# A minibinder against a bacterial O-acetyl-ADP-ribose deacetylase

Target sequence: MKYKPVLIKGDITAQDADVIVNSANNRLTAGGGVSGAIHRVAGLGLTQECRKLGYCPTGEARITAGHNLLAKYVIHTVGPVFGQERGGEAEILKNCYVSSLRLAAEYGAKSIAFPCISTGIFGYPKDEAAKIAIWVVKSLDLPIEVRFVVSDDENYLLYSNLLASGNQQLRVG

Starting binder sequence: SEEMYKAAERLLEKVKDRMSKEEYEKFKKDALKMVKEIIEKAKDKEDVIELMERFQEDNEDAYEKLEKEMLKFFHEIFNLFR

A model of the two together, with the target as the first chain:
Amino acid sequence: MKYKPVLIKGDITAQDADVIVNSANNRLTAGGGVSGAIHRVAGLGLTQECRKLGYCPTGEARITAGHNLLAKYVIHTVGPVFGQERGGEAEILKNCYVSSLRLAAEYGAKSIAFPCISTGIFGYPKDEAAKIAIWVVKSLDLPIEVRFVVSDDENYLLYSNLLASGNQQLRVG
Amino acid sequence: SEEMYKAAERLLEKVKDRMSKEEYEKFKKDALKMVKEIIEKAKDKEDVIELMERFQEDNEDAYEKLEKEMLKFFHEIFNLFR
């Protein structure tokens, strides 16, 4: 693997990666959780740009400028609401990571920071979501530094254990 | 429906002793308002998500303390929504 994923316990809005990923809703509104925090830090310009985009289907991704964030871009991706995709949840979550990585590569990004997509109010089980996230990143093996930015101890332990099968990088962010 | 209010009541019973009386009364008011708006106004699951996100944002400190309880409640509401 050309780049080993980096695990960071911290605030995704503070990341200086080229791209940060937003765990978005379909209407691309500010919402709550990670998305609320991203919109608050980025400012009204991000919210207005998202309004112009309108709608993002579940499993897809859209890109905006970073506005007042340190990141150059935000990629907004809409994960599945667990239990509401009739068994397609894993494939849809996989598509969120694939679409975001490919879009970041298209824009020439050298680094990307992911939150724990769908593990908030969308209810995806944290352990299953972590396995998908890590599997996609390892499988695509793009020349992009991937950061998994987690805010809670449960996700930190899950990601740390799953990454331990190789050399892992641990940072306090 | 009555089932969504029952889910809210289960949440409220579990959390009433885990916050101050003032915080609990605000939390209770916001939770019941969310359920009422879902029942009366939500046309699709995207409307439900928007109402849940508002409840989460308005009660962010409670969400940090009560994440597991609130996620279970949200899951129950999603399953009850037609």

The target was an O-acetyl-ADP-ribose deacetylase from a candidate bacterial phylum, possibly a single domain of it. The binder's third and fourth helices lay across target loops bearing Asn25 to Gly33, Tyr55, Val81 to Gln84, and Ile121 and Phe122. Acidic binder residues paired with the target's Arg27, Arg40 and Lys126. All structures and outcomes here were computed predictions, with no bench measurement behind them.

## The Arg27 edge and the glycine loop

The first variant was D47A/Y63D. Binder Asp47 had formed a salt bridge with the target's Arg27, while Tyr63 grazed target Gly120 and Ile121. The predicted binding call was a loss. Neither new residue held a steady contact, and either the missing bridge or the missing ring could have been responsible.

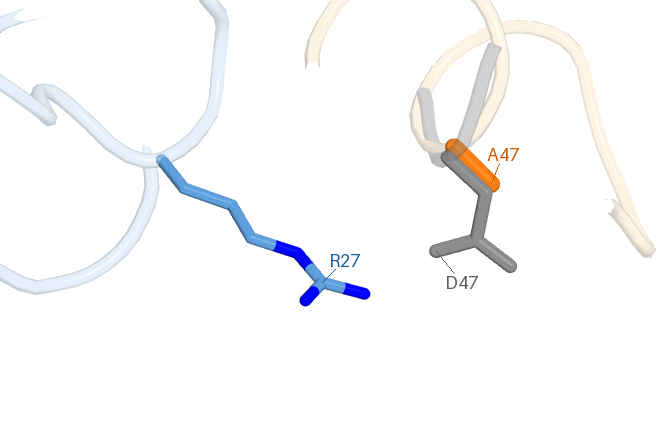
D47A beside Arg27, with the old side chain in gray, the new one in orange and the target in blue. Each close-up shows one of several predicted models, with close polar atoms joined by dashes; the description keeps to bonds found in a majority of the models.

D44Q changed a binder loop residue that also bridged to target Arg27. It left predicted affinity about as it was. Gln44 only brushed the arginine, while binder Lys45 settled against target Val81. This bridge appeared dispensable, perhaps because other acids remained nearby.

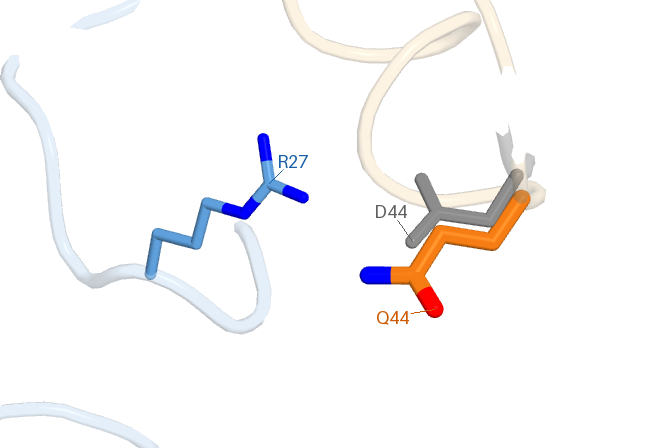
D44Q near the target's Arg27.

Q56D shortened a side chain that rested on the target's Gly32. The variant was modelled to bind about the same. Asp56 lay against target Ile121 instead, apparently an even trade.

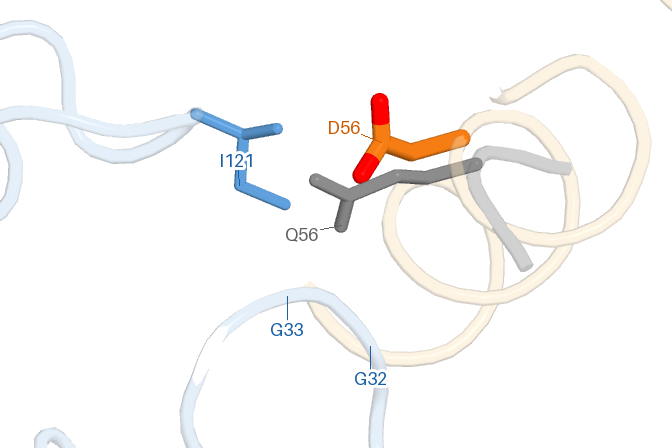
Q56D with target Gly32, Gly33 and Ile121.

E46R/E53I replaced two glutamates. Glu46 had bridged to target Arg27, touched Asn26 and hydrogen-bonded to Tyr55; Glu53 had hydrogen-bonded to target Asn25 and touched Gly31 and Ile121. The computed call was a loss. The binder shifted, with Arg46 pairing with target Glu85 and Ile53 lying against Asn25 and Ile121. Despite some new contacts, the bridges from binder Asp47 to Arg27 and Glu57 to Arg40 disappeared, so the damage may have reached beyond the changed positions.

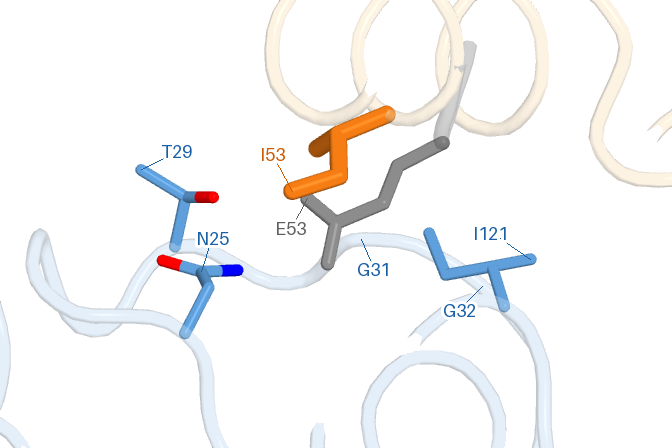
E53I with target Asn25, Gly31, Gly32 and Ile121.

In Q56H/L71Y, the outgoing glutamine had touched target Gly32 and the leucine target Ile121. The pair weakened predicted affinity. His56 moved onto Ile121, while Tyr71 met target Gly123 instead. Losing the leucine's hydrophobic fit was a plausible cause, though it was not tested alone.

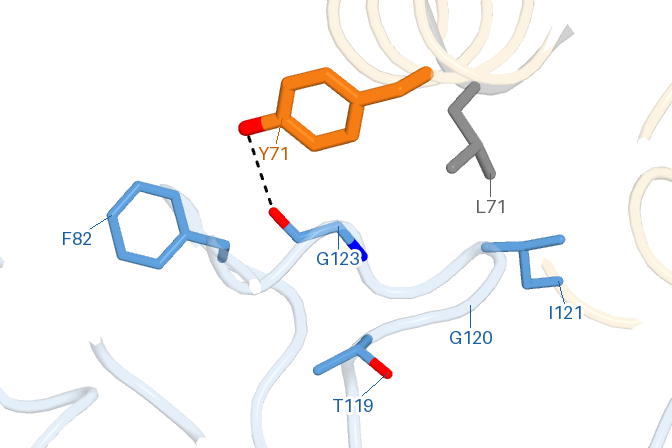
L71Y with target Phe82, Ile121 and Gly123.

E50K reversed the charge of another partner of target Arg27. This variant was predicted to bind far worse, and no reliable pose emerged. A lysine facing the arginine would probably have turned attraction into repulsion.

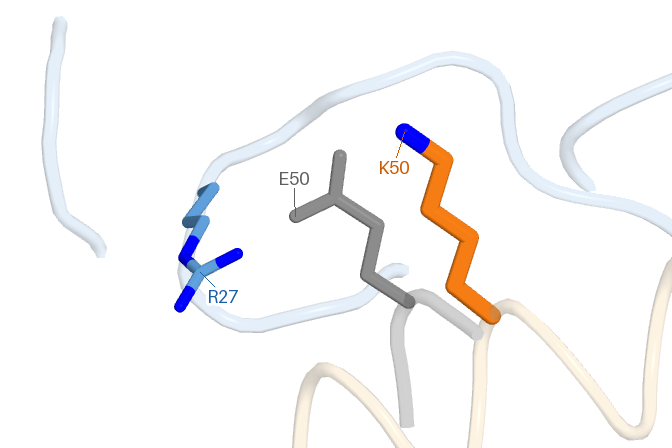
E50K near the target's Arg27.

E46R alone replaced the glutamate that engaged target Asn26, Arg27 and Tyr55. The predicted call was a large loss. Arg46 kept the Asn26 contact and the hydrogen bond to Tyr55 but brought its positive charge close to Arg27, which pointed to repulsion as the cause. The milder loss with E46R/E53I may have reflected that variant's shifted pose.

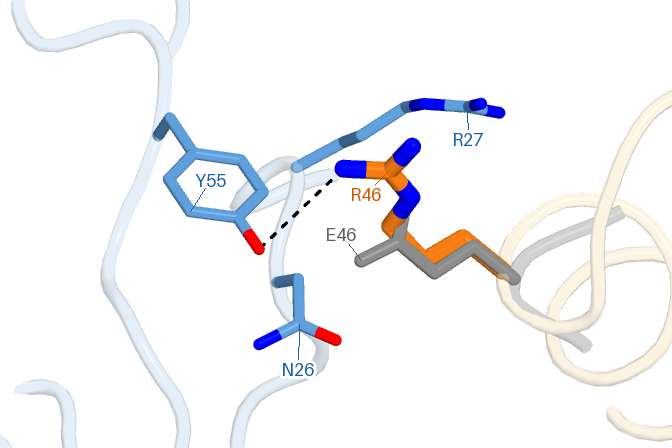
E46R with target Asn26, Arg27 and Tyr55.

## Around Arg40 and the center of the site

E46Y/E57W exchanged the same Glu46, along with Glu57, a salt-bridge partner of target Arg40, for aromatics. It lowered computed affinity. Tyr46 hydrogen-bonded to target Glu85, Trp57 lay against target Ala30, Gly36 and Arg40, and binder Glu53 lost touch with Ile121. The added packing apparently did not repay the lost charge pairs.

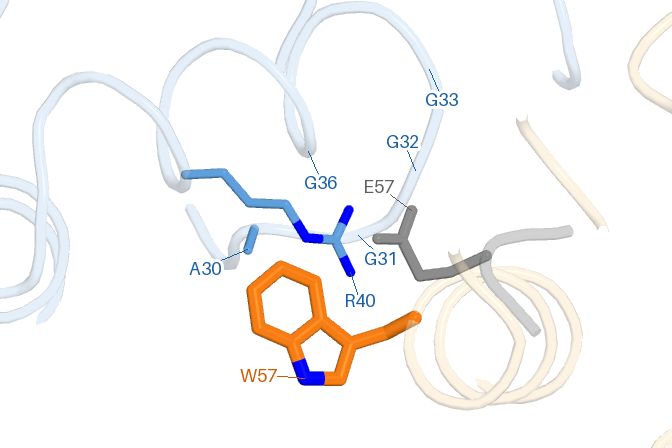
E57W with target Ala30, Gly36 and Arg40.

E60D shortened the binder's other partner of target Arg40. The variant was expected to bind about as well as the incumbent. Asp60 made no lasting contact, but binder Glu57 gained contacts with target Gly32 and the Gly33 backbone, which may have compensated.

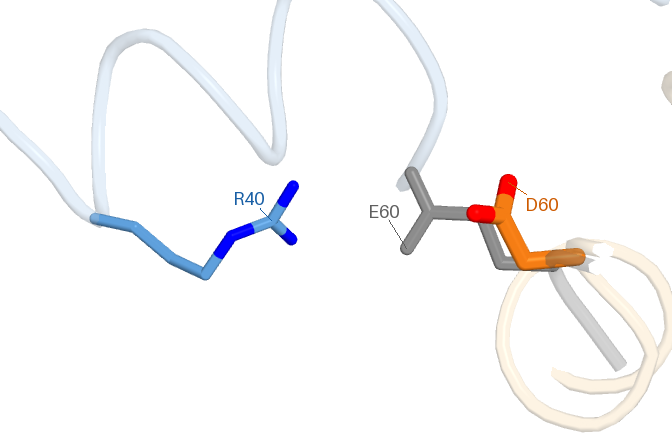
E60D near the target's Arg40.

E53Y replaced the glutamate that hydrogen-bonded to target Asn25 and touched Gly31 and Ile121. The predicted call was a gain, and the variant became the incumbent. Tyr53 lay across target Gly31, Gly32 and Ile121. Glycines leave the backbone exposed, so a flat ring probably suited this surface better than a carboxylate. Binder Glu50 also lost its bridge to Arg27, suggesting that E50K had suffered more from added positive charge than from a missing bridge.

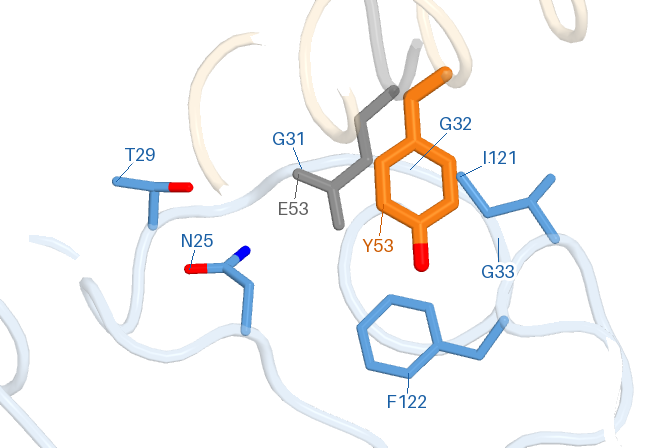
E53Y with target Asn25, Gly31, Gly32 and Ile121.

E46K/Y53F changed Glu46, now resting on target Asn26 and Arg27, and removed the hydroxyl from the ring covering the target's glycines. Predicted affinity fell sharply, and the binder could not be placed with confidence. Another positive charge near Arg27 was the likelier culprit, given E46R, but the hydroxyl's role remained unresolved.

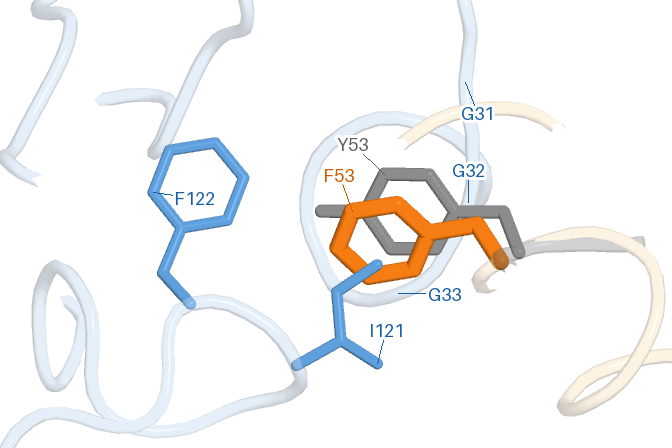
Y53F, overlaid on the earlier design's pose, with target Gly31, Gly32 and Ile121.

## Lys126 and the hydrophobic loops

E67H replaced the binder's salt-bridge partner for target Lys126. The variant was modelled to bind much worse. His67 only skimmed target Lys126 and Glu154; being mostly uncharged, histidine probably could not stand in for the acid.

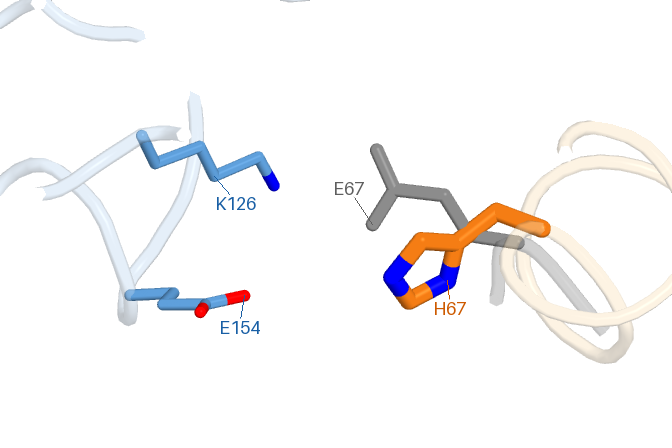
E67H with target Lys126 and Glu154.

D47G/F78L removed an aspartate paired with target Arg27 and a ring set against target Val81 and Gln84. The computed call was a large loss. Gly47 had no stable contact, Leu78 scarcely reached its neighbors, and binder Tyr53 slipped off Gly31. A regained bridge from binder Glu46 to Arg27 did not make up for this. The smaller leucine, the missing charge and glycine's tendency to loosen helices could each have contributed.

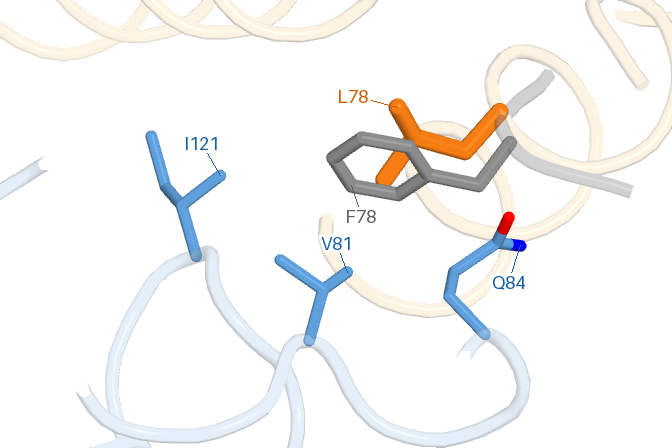
F78L with target Val81, Gln84 and Ile121.

K45T/H75F changed a lysine lying on target Val81 and Gln84 and a histidine just reaching target Phe82. Predicted affinity stayed roughly level, and the incumbent was kept. Thr45 fell out of contact while Phe75 packed against Phe82, so the two effects may have cancelled.

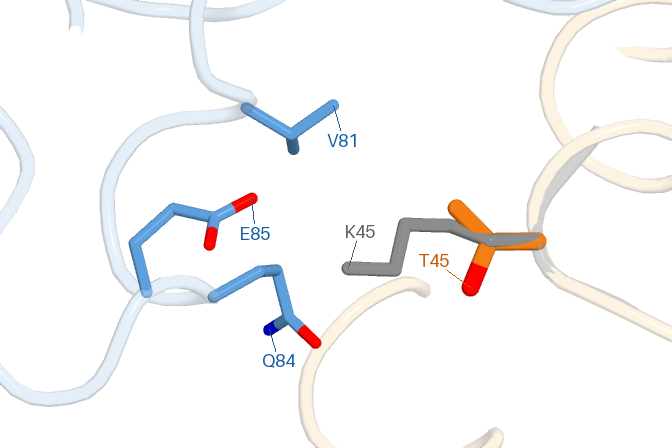
K45T with target Val81, Gln84 and Glu85.

In I49K/E57Y, the isoleucine had sat against target Phe122, and the glutamate by then only grazed target Gly31. The variant was predicted to bind far worse and had no dependable pose. Forcing a charge against Phe122 seemed the likelier cause, although bulk at position 57 could not be excluded.

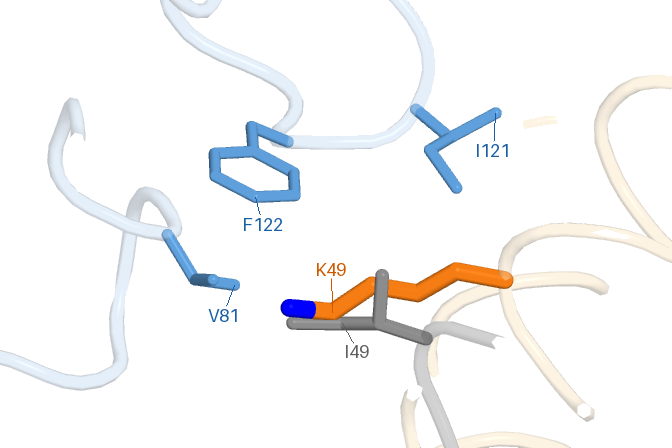
I49K with target Val81, Ile121 and Phe122.

K45M/F78Y changed two residues that both touched target Val81 and Gln84. The predicted call was a gain, and this became the incumbent, with Tyr53 retained. Met45 rested on Gln84. Tyr78 kept the ring's contacts and added a hydrogen bond to the backbone of target Ile121, while binder Tyr63 closed onto that isoleucine. The new bond offered a plausible explanation, but neither change was tested separately.

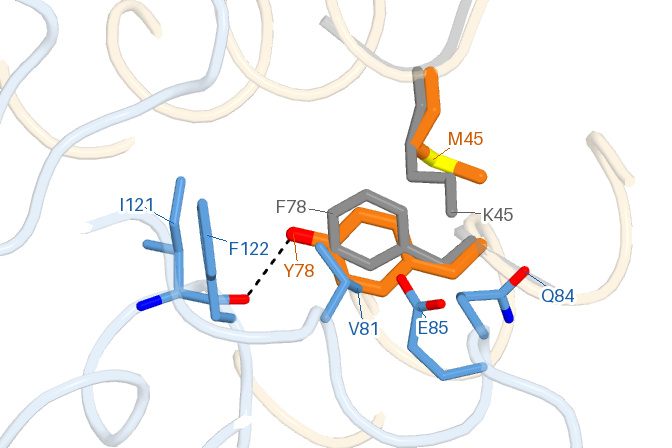
F78Y and K45M with target Val81, Gln84 and Ile121.

## The charged flanks

E67H was tried on this incumbent, where Glu67 bridged to target Lys126 but also sat near the like-charged Glu154. It greatly weakened predicted affinity. His67 made only glancing contact with Lys126, suggesting that the bridge outweighed any repulsion from Glu154.

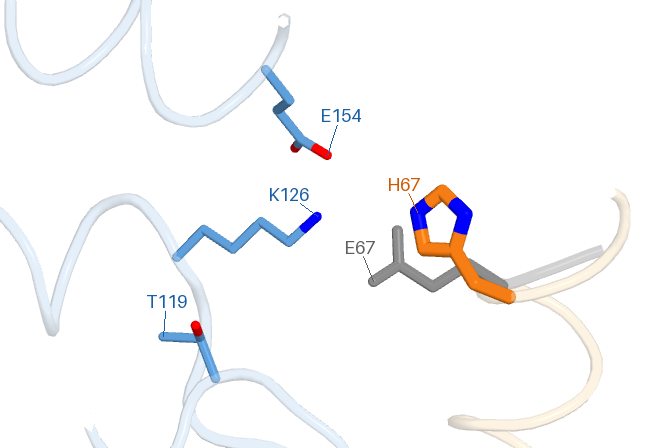
E67H with target Thr119, Lys126 and Glu154.

E46R was also revisited, with Glu46 touching target Asn26 and Arg27 and hydrogen-bonding to Tyr55. The variant was modelled to bind far worse, with no trustworthy pose. This again fitted an aversion to positive charge beside Arg27.

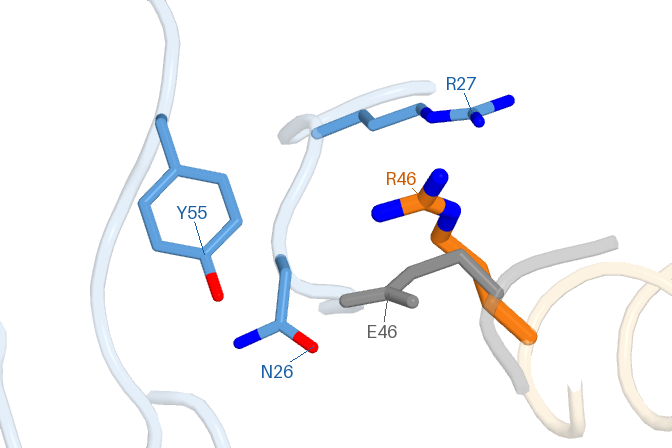
E46R near target Asn26, Arg27 and Tyr55.

## What the target wanted

The best design was K45M/E53Y/F78Y. It had a confidently modelled interface and was predicted to bind far better than the start.

Final binder sequence: SEEMYKAAERLLEKVKDRMSKEEYEKFKKDALKMVKEIIEKAKDMEDVIELMYRFQEDNEDAYEKLEKEMLKFFHEIYNLFR

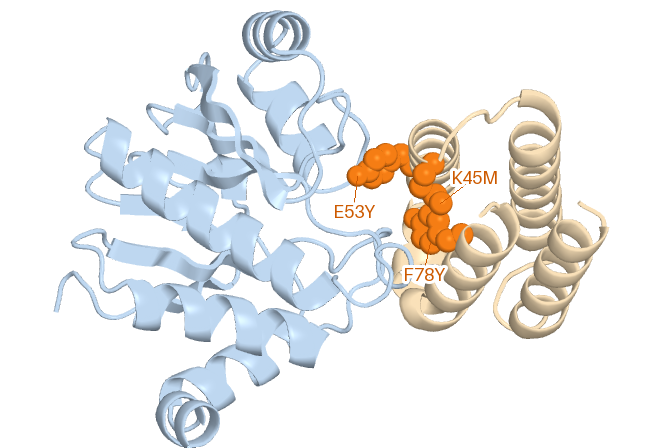
The final complex, with the target in pale blue, the binder in pale orange and side chains differing from the start as orange spheres.

The predictions favored an aromatic and hydrophobic center with acidic flanks. In the center, binder Tyr53 covered the target's Gly31 and Gly32, and binder Tyr63, Leu71 and Phe74 gathered around target Ile121. Binder Ile49 met target Phe122, while Tyr78 combined packing on target Val81 and Gln84 with a hydrogen bond to the Ile121 backbone. Met45 sat alongside, though its own contribution was uncertain.

On the flanks, the predictions favored binder glutamate at 67 for target Lys126, and glutamates at 46 and 50 and probably aspartate at 47 around target Arg27. Binder positions 44, 56 and 60 tolerated modest polar changes. The clearest things to avoid were positive charge at 46 or 50 and histidine at 67. Evidence from paired changes also argued against lysine at 49, tyrosine at 71, large aromatics at 57 and a smaller side chain at 78.